Mutations in a minibinder designed against TcaR

The target was TcaR, a transcription regulator from Staphylococcus massiliensis; the sequence used may represent only one domain of the protein.

Target sequence: MSQEQIKNHIDFLGKFINDIHAFETKILQSIRADYQISAEQSHVISLLAYEKLLTLTEITEFQGVNKAAVSRRIKKLINLDMVKWTSDGPLEDKRYKYITLTEKGRSYVEHSKTVISDLAQTMLSDLSIEEVDHVRQVLEIVDDRLNEYVNNYAQHK

The site was mostly helical, drawing on the target's N-terminal helix, its C-terminal helix and parts of the region between them. It mixed hydrophobic patches with polar and charged ones. The binder was a 74-residue minibinder with three helices.

Starting binder sequence: NYLEDLAEFLYDLVKEVTKDEELQKYFKSELEKVVKLAKKAADDDDDDKAFYAYRYASDEMAAFLIILVLYLNQ

Folding the sequences together gives this model.
């Protein structure tokens, strides 16, 4: 593997990841409009779909912007009945306040998955089941190795 | 700033992967550009622009991480 190949693969992968995010943002635009949310608010909803419960501080860390901006996004999402406060979380201390999805928030996630799934079936209909499975297998290997490196460095540094 | 911490981690990884000083300088320069973009995004008054710019910087750093991990021979 040459050093120039490494540079080229980084450039390609950066563009590919960015293109996936830009594509998702474009195809979900009408669904976001139907629920009256912005792209960054949709990101909060997606985080909660995976994590189930997050504190305001945890959401702030994921989004990488200032806490006041995140707080404003959460307040709007609560007013839209997309998310809600709860004290029922993994920590038994009831003083912790978590944010979780409402039924309406879960409905947005489900509609978004349906739109993406329908488009993927149309766009990738000429790929065989074996080709799709092979891509998944390679991506699972990548994910496992990334988690090993990140966890090992965080613990040993 | 999480992207600054990630950039430092990635530069340490580059130094473990290669002893080619020209390549090390190249990656350091690229990582500094990405951190600069993230810092500029944090000052943007437009919440959407700030979010998209930070996501762009994060995507670039993810590409560095993925490729360096996949192509490590040592």
């Amino acid at each position: 593997m040459s050093q120039e190949q490494i540079k080229n693969h980084i450039d390609f992968l950066g563009k590919f990841i960015n293109d996936i995010h830009a594509f998702e943002t474009k195809i979900l635009q009408s669904i976001r409009a139907d629920y009256q949310i912005s792209a960054e608010q949709s990101h909060v909803i997606s985080l909660l779909a995976y994590e189930k419960l997050l504190t305001l501080t945890e959401i702030t860390e994921f989004q990488g912007v200032n806490k006041a901006a995140v707080s404003r996004r959460i307040k709007k999402l609560i007013n839209l009945d997309m998310v809600k406060w709860t004290s029922d979380g993994p920590l038994e201390d009831k003083r912790y306040k978590y944010i979780t999805l409402t039924e309406k928030g879960r409905s947005y996630v489900e509609h978004s998955k349906t739109v993406i799934s329908d488009l993927a079936q149309t766009m990738l209909s000429d790929l065989s089941i074996e080709e799709v499975d092979h891509v998944r297998q390679v991506l699972e290997i990548v994910d496992d190795r990334l988690n090993e490196y990140v966890n090992n460095y965080a613990q040993h540094k | 700033n999480y992207l600054e911490d990630l950039a430092e981690f990635l530069y340490d990884l580059v130094k473990e992967v290669t002893k080619d000083e020209e390549l090390q300088k190249y990656f350091k320069s690229e990582l500094e550009k990405v951190v600069k973009l993230a810092k500029k995004a944090a000052d943007d008054d437009d919440d959407d622009k700030a979010f998209y710019a930070y996501r762009y910087a994060s995507d670039e750093m993810a590409a560095f991480l993925i490729i360096l991990v996949l192509y490590l021979n040592q």

Binder helix 3 supplied most of the starting interface. Its early part faced target Glu40, His43 and Arg72, its middle crossed Asn18, His21 and Thr25, and its hydrophobic end lay against Ile10, Leu13, Val142 and Leu146. Binder helix 2 met the target's N-terminal helix, and helix 1 reached the C-terminal one.

Nothing was measured here: all structures and outcomes came from computational prediction. Each variant was compared with its parent, the best design up to that point. Mutations always refer to the binder.

1. E60R was predicted to bind better. In the middle of binder helix 3, Glu60 had only grazed target Gly14, whereas Arg60 formed a salt bridge with target Asp11. Replacing a negative charge with a long, positive side chain near this aspartate probably explained the gain. Binder Asp59 also picked up a hydrogen bond to target Asn18, while binder Tyr56 lost its packing there. This variant became the parent.

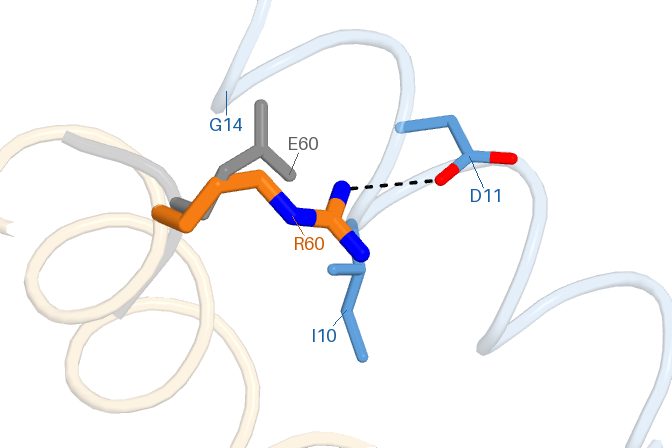
E60R beside target Ile10, Asp11 and Gly14, with the old side chain in gray, the new one in orange and target residues in blue. Each close-up shows one of several predicted models, with close polar atoms joined by dashes; the description keeps to bonds found in a majority of the models.

2. With Y26F+D48H, computed binding went up. Binder Asp48, early in helix 3, had sat close to the like charge of target Glu40; His48 hydrogen-bonded to it instead. Binder Asp47 was no longer close to that glutamate either, though binder Tyr52 lost its packing against target Ala39. On helix 2, Phe26 kept the tyrosine's contact with target Lys7 and added Gln3. Relief of charge repulsion was a plausible cause, but the two mutations were not tested separately. Both were carried forward.

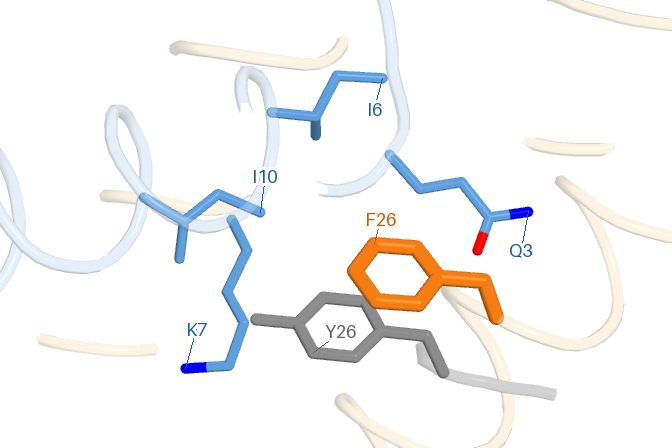
Y26F with target Gln3, Ile6, Lys7 and Ile10.

3. L13F left computed binding about the same. Leu13, on binder helix 1, had rested against target Tyr149. Phe13 did too and added a backbone hydrogen bond to it, while binder Asn73 gained a hydrogen bond to target Arg145. These extra contacts brought no clear advantage, and the parent was kept.

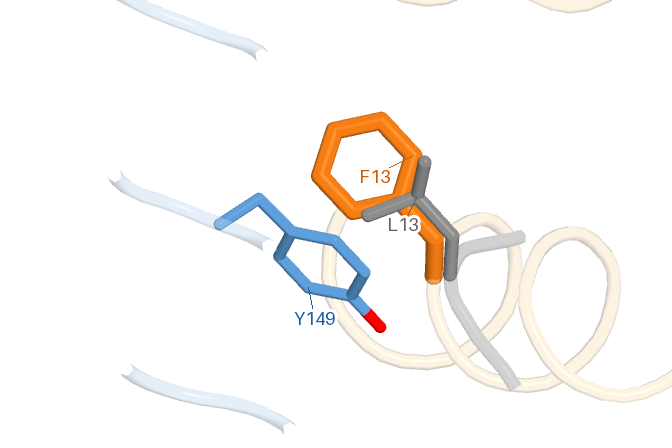
Binder mutation L13F next to target Tyr149.

4. R60A+A63P was predicted to bind far worse, and the complex could no longer be modelled with confidence. In the parent, binder Arg60 had paired with target Asp11, and binder Ala63 had sat against target Leu13. Alanine cannot make that salt bridge, and proline lacks the backbone NH needed for hydrogen bonding within a helix. Either the lost charge or a distorted helix 3 could have been responsible. The pair was dropped.

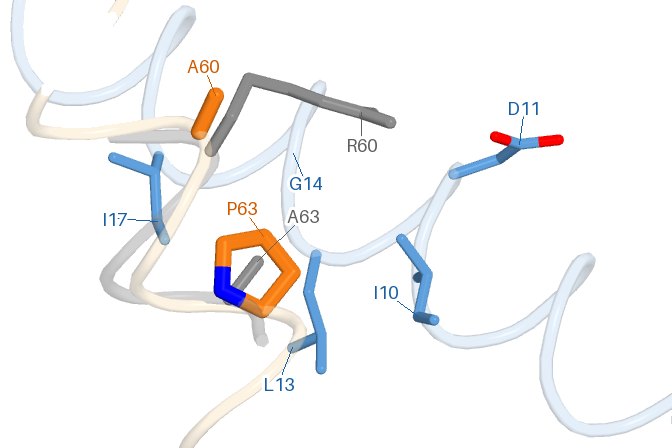
A63P and R60A with target Ile10, Asp11, Leu13, Gly14 and Ile17.

5. Computed binding went down with F26Y+N73R. Returning binder position 26 to tyrosine kept the contact with target Lys7 but lost Gln3. In the binder's C-terminal loop, Asn73 had only brushed target Arg145 and Tyr149. Arg73 formed a salt bridge with target Glu148 and both packed against and hydrogen-bonded to Tyr149, but it also put positive charge beside Arg145. Elsewhere, binder Tyr71 gained target His9, and binder Asp59 lost its hydrogen bond to target Asn18. Repulsion and lost contacts may have outweighed the new interactions. Neither mutation was kept.

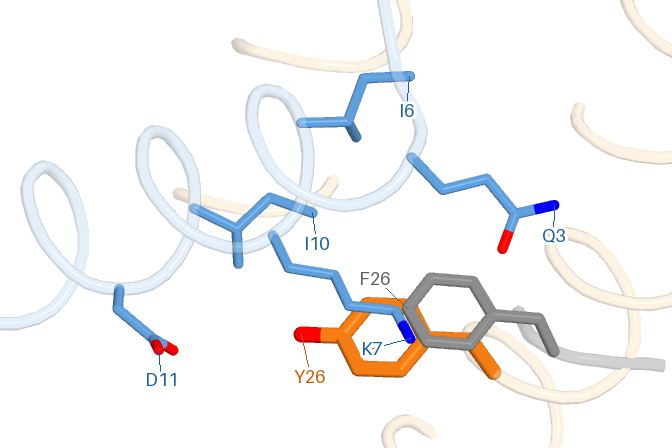
F26Y among target Gln3, Ile6, Lys7, Ile10 and Asp11.

6. The I67L variant was predicted to bind worse. Ile67, late in binder helix 3, had fitted against target His9, Ile10 and Leu13. Leucine held the first two but traded Leu13 for Ile6. Because these side chains are the same size and differ in branching, the result suggested that shape mattered here as well as hydrophobicity. Ile67 stayed.

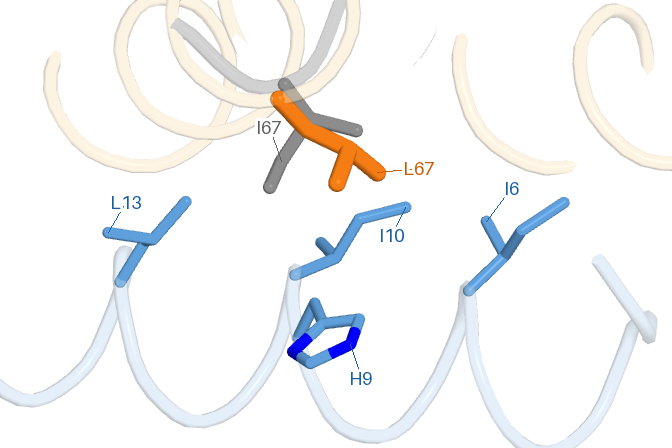
I67L against target Ile6, His9, Ile10 and Leu13.

7. F51H+D59L sent computed binding sharply down and left the binder's placement uncertain. Both positions lay on helix 3. Binder Phe51 had packed against target Glu40 and His43, while binder Asp59 had contacted target Ile17 and hydrogen-bonded to Asn18 and His21. Histidine offers a smaller, more polar ring, and leucine cannot make side-chain hydrogen bonds. This variant alone could not show which cost more, and it was discarded.

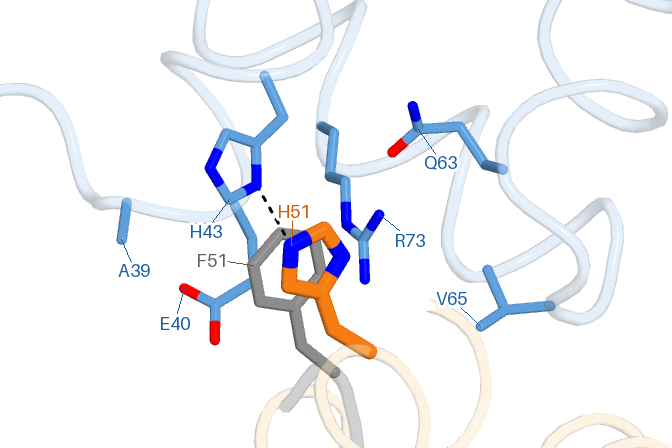
F51H with target Ala39, Glu40, His43, Gln63, Val65 and Arg73.

8. For Y2F, computed binding went down. Near the start of binder helix 1, tyrosine and phenylalanine both made only marginal contact with target Glu61. The contacts did not explain why removing the hydroxyl mattered. The parent was retained.

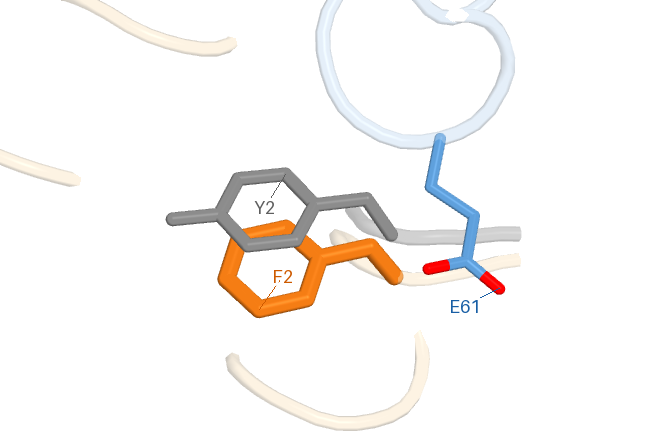
Y2F near target Glu61.

9. Y52R+L70E was predicted to bind much worse, with no reliable model of the complex. On helix 3, binder Tyr52 had lain loosely near target Thr25, Ala39 and Glu40, and binder Leu70 had packed against target Val142. Putting a carboxylate against that hydrophobic surface seemed the likelier problem, although Arg52 could also have contributed. Both were set aside.

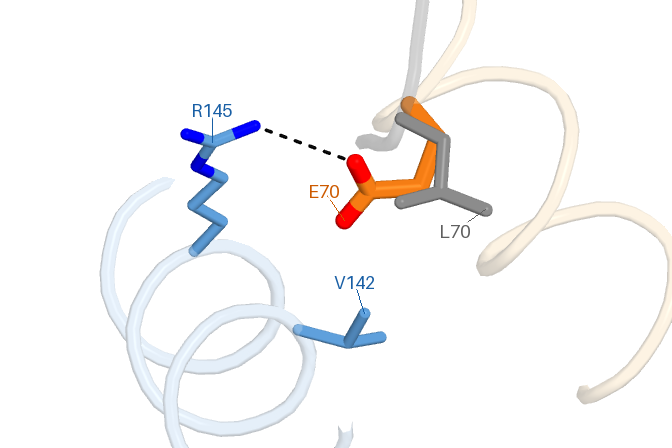
L70E with target Val142 and Arg145.

10. Computed binding fell with F51H+L72Y. Binder His51 preserved the packing against target Glu40 and His43. At the end of helix 3, Leu72 had contacted target Tyr149, but Tyr72 lay against Met1 and Ile6 instead. Binder Asn73 now packed against and hydrogen-bonded to Tyr149, and binder Tyr71 gained target His9. The loss could not be assigned to either mutation, and neither was kept. Since His51 was compatible with a modelled interface here, D59L became the stronger suspect in variant 7.

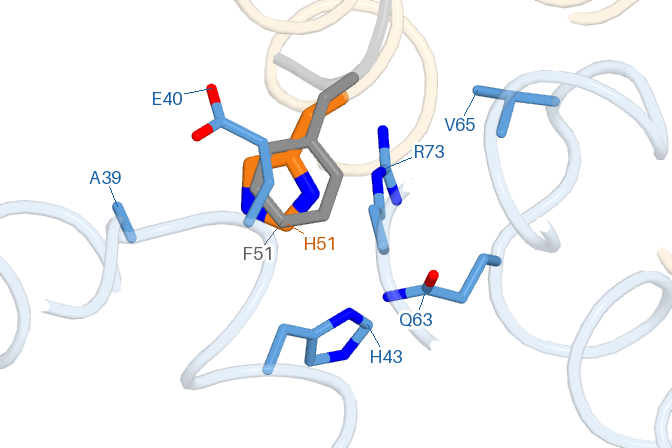
F51H surrounded by target Ala39, Glu40, His43, Gln63, Val65 and Arg73.

11. E8Q was predicted to bind worse. Glu8, on binder helix 1, had been just within reach of target Lys157; Gln8 had no consistent target contact. Neutralizing the glutamate may have removed a weak electrostatic attraction, which a new hydrogen bond from binder Asn73 to target Tyr149 apparently did not offset. Glu8 was retained.

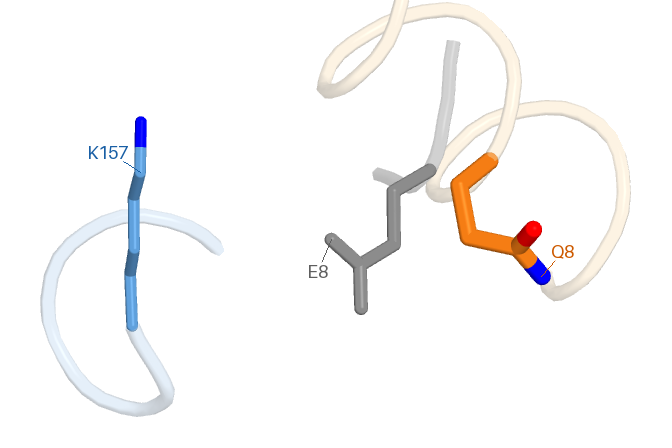
E8Q and target Lys157.

12. With E22F, computed binding went down steeply. Glu22, on binder helix 2, had only skimmed target Gln3, and Phe22 found no lasting partner. So small a contact change did not account for so large a loss. The parent stood.

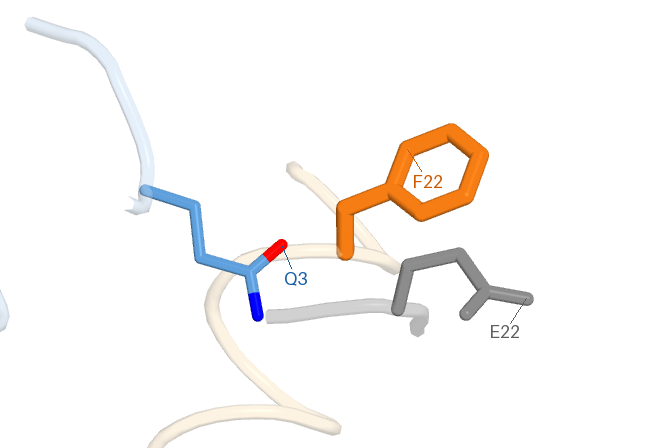
E22F near target Gln3.

13. For E16Y, computed binding went up. Glu16, on binder helix 1, had made no regular contact with the target, whereas Tyr16 packed against target Tyr149. A broad aromatic ring probably suited this aromatic surface better than a carboxylate, even though binder Phe9 lost its packing against target Tyr153. This variant became the parent.

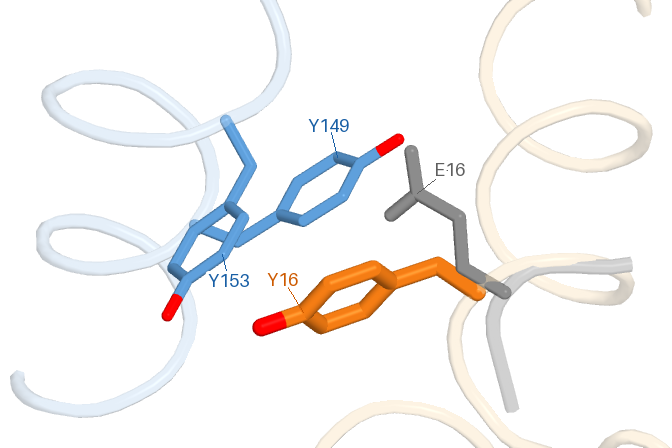
E16Y with target Tyr149 and Tyr153.

14. R60H+I67T was predicted to bind worse. Binder His60 lay against target Gly14 and lacked the arginine's salt bridge to Asp11. Binder Thr67, smaller and more polar than isoleucine, kept target Ile10 but lost His9 and Leu13. On helix 1, Tyr2 gained target Glu61 and Phe9 lost target Val150. The losses at positions 60 and 67 agreed with variants 1 and 6, though their shares could not be separated. Both mutations were rejected.

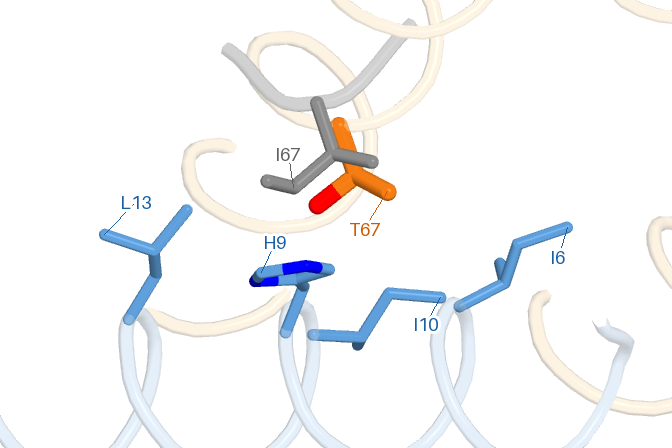
I67T against target Ile6, His9, Ile10 and Leu13.

15. Y2F, made on the Tyr16 parent, was predicted to bind far worse. Here binder Tyr2 had packed against target Phe62, while Phe2 held no stable contact. Binder Phe9 also lost target Tyr149, although binder Asp47 gained a backbone hydrogen bond to target Arg73. Together with variant 8, this suggested that the hydroxyl mattered, perhaps in positioning helix 1, but no hydrogen bond from it to the target was seen. Tyr2 stayed.

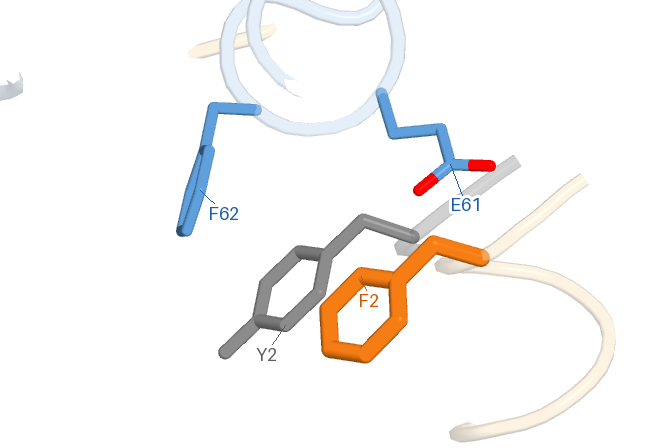
Y2F with target Glu61 and Phe62.

16. D5N+V69A was predicted to bind better. Binder position 5, on helix 1, made no persistent target contact before or after. On helix 3, Val69 had packed against target Val142, Arg145 and Leu146. Ala69 kept the two hydrophobic contacts and exchanged packing on Arg145 for a backbone hydrogen bond. Alanine favors helices and may have let this one settle closer, but an indirect effect of Asn5 could not be excluded. Both were carried forward.

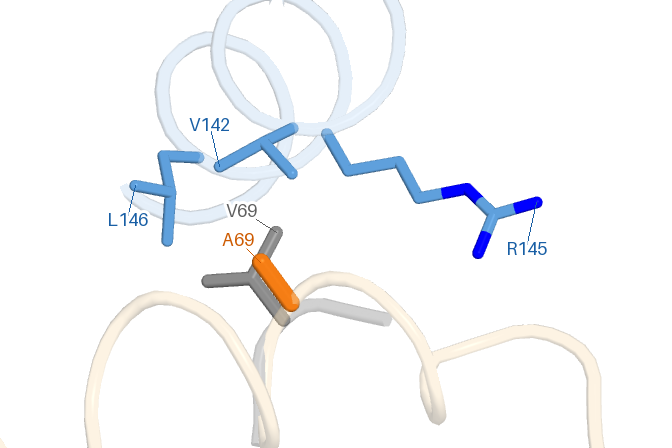
V69A with target Val142, Arg145 and Leu146.

17. On this parent, L13F made no clear difference to computed binding. Binder Phe13 kept the leucine's contact with target Tyr149 and added Leu146. Binder Tyr2 also gained target Glu61, and binder Phe9 gained target Tyr153. As in variant 3, either hydrophobic side chain appeared adequate, and Leu13 was kept.

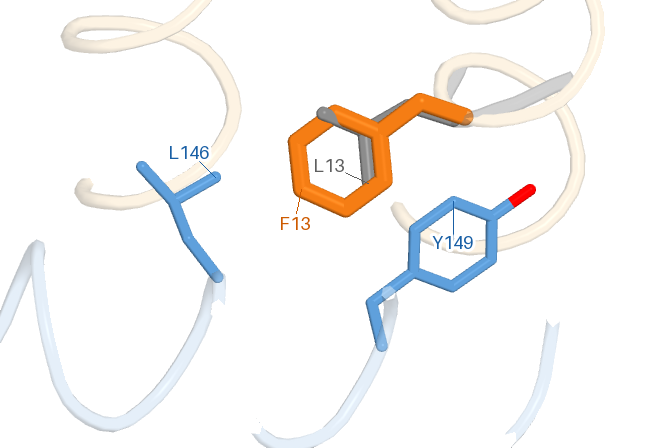
Binder mutation L13F beside target Leu146 and Tyr149.

The best design was variant 16, carrying D5N+E16Y+Y26F+D48H+E60R+V69A. It was predicted to bind far better than the starting design, and its interface was modelled with confidence.

Final binder sequence: NYLENLAEFLYDLVKYVTKDEELQKFFKSELEKVVKLAKKAADDDDDHKAFYAYRYASDRMAAFLIILALYLNQ

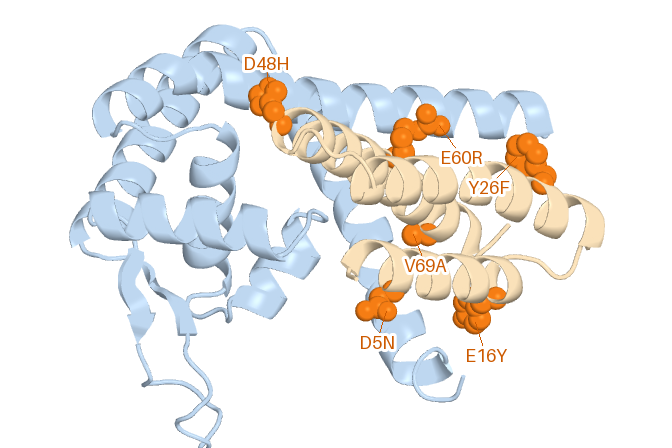
The whole final complex, with the target in pale blue, the binder in pale orange and side chains that differ from the start as orange spheres.

Overall, the predictions favored a binder whose helix 3 matched the changing chemistry along the site. At its hydrophobic end, binder Ala63, Phe64, Leu65, Ile66, Ile67 and Leu70 covered target Ile10, Leu13, Val142 and Leu146, with isoleucine preferred at 67. Its polar middle called for Arg60 opposite target Asp11 and probably for the hydrogen bonds of Asp59 to target Asn18 and His21. Near target Glu40, the best design had binder Phe51 for packing and His48 in place of an acid. His48, Phe26 and the small Ala69 were each supported only as part of a pair.

On helix 1, the predictions favored an aromatic residue at 16 against target Tyr149, leucine or phenylalanine at 13, and tyrosine at 2. They also favored keeping binder Glu8 and Glu22, despite their faint contacts. Judging from paired mutations, the features to avoid were proline within helix 3, charge against target Val142, a nonpolar residue at binder position 59, and like charges beside target Glu40 or Arg145.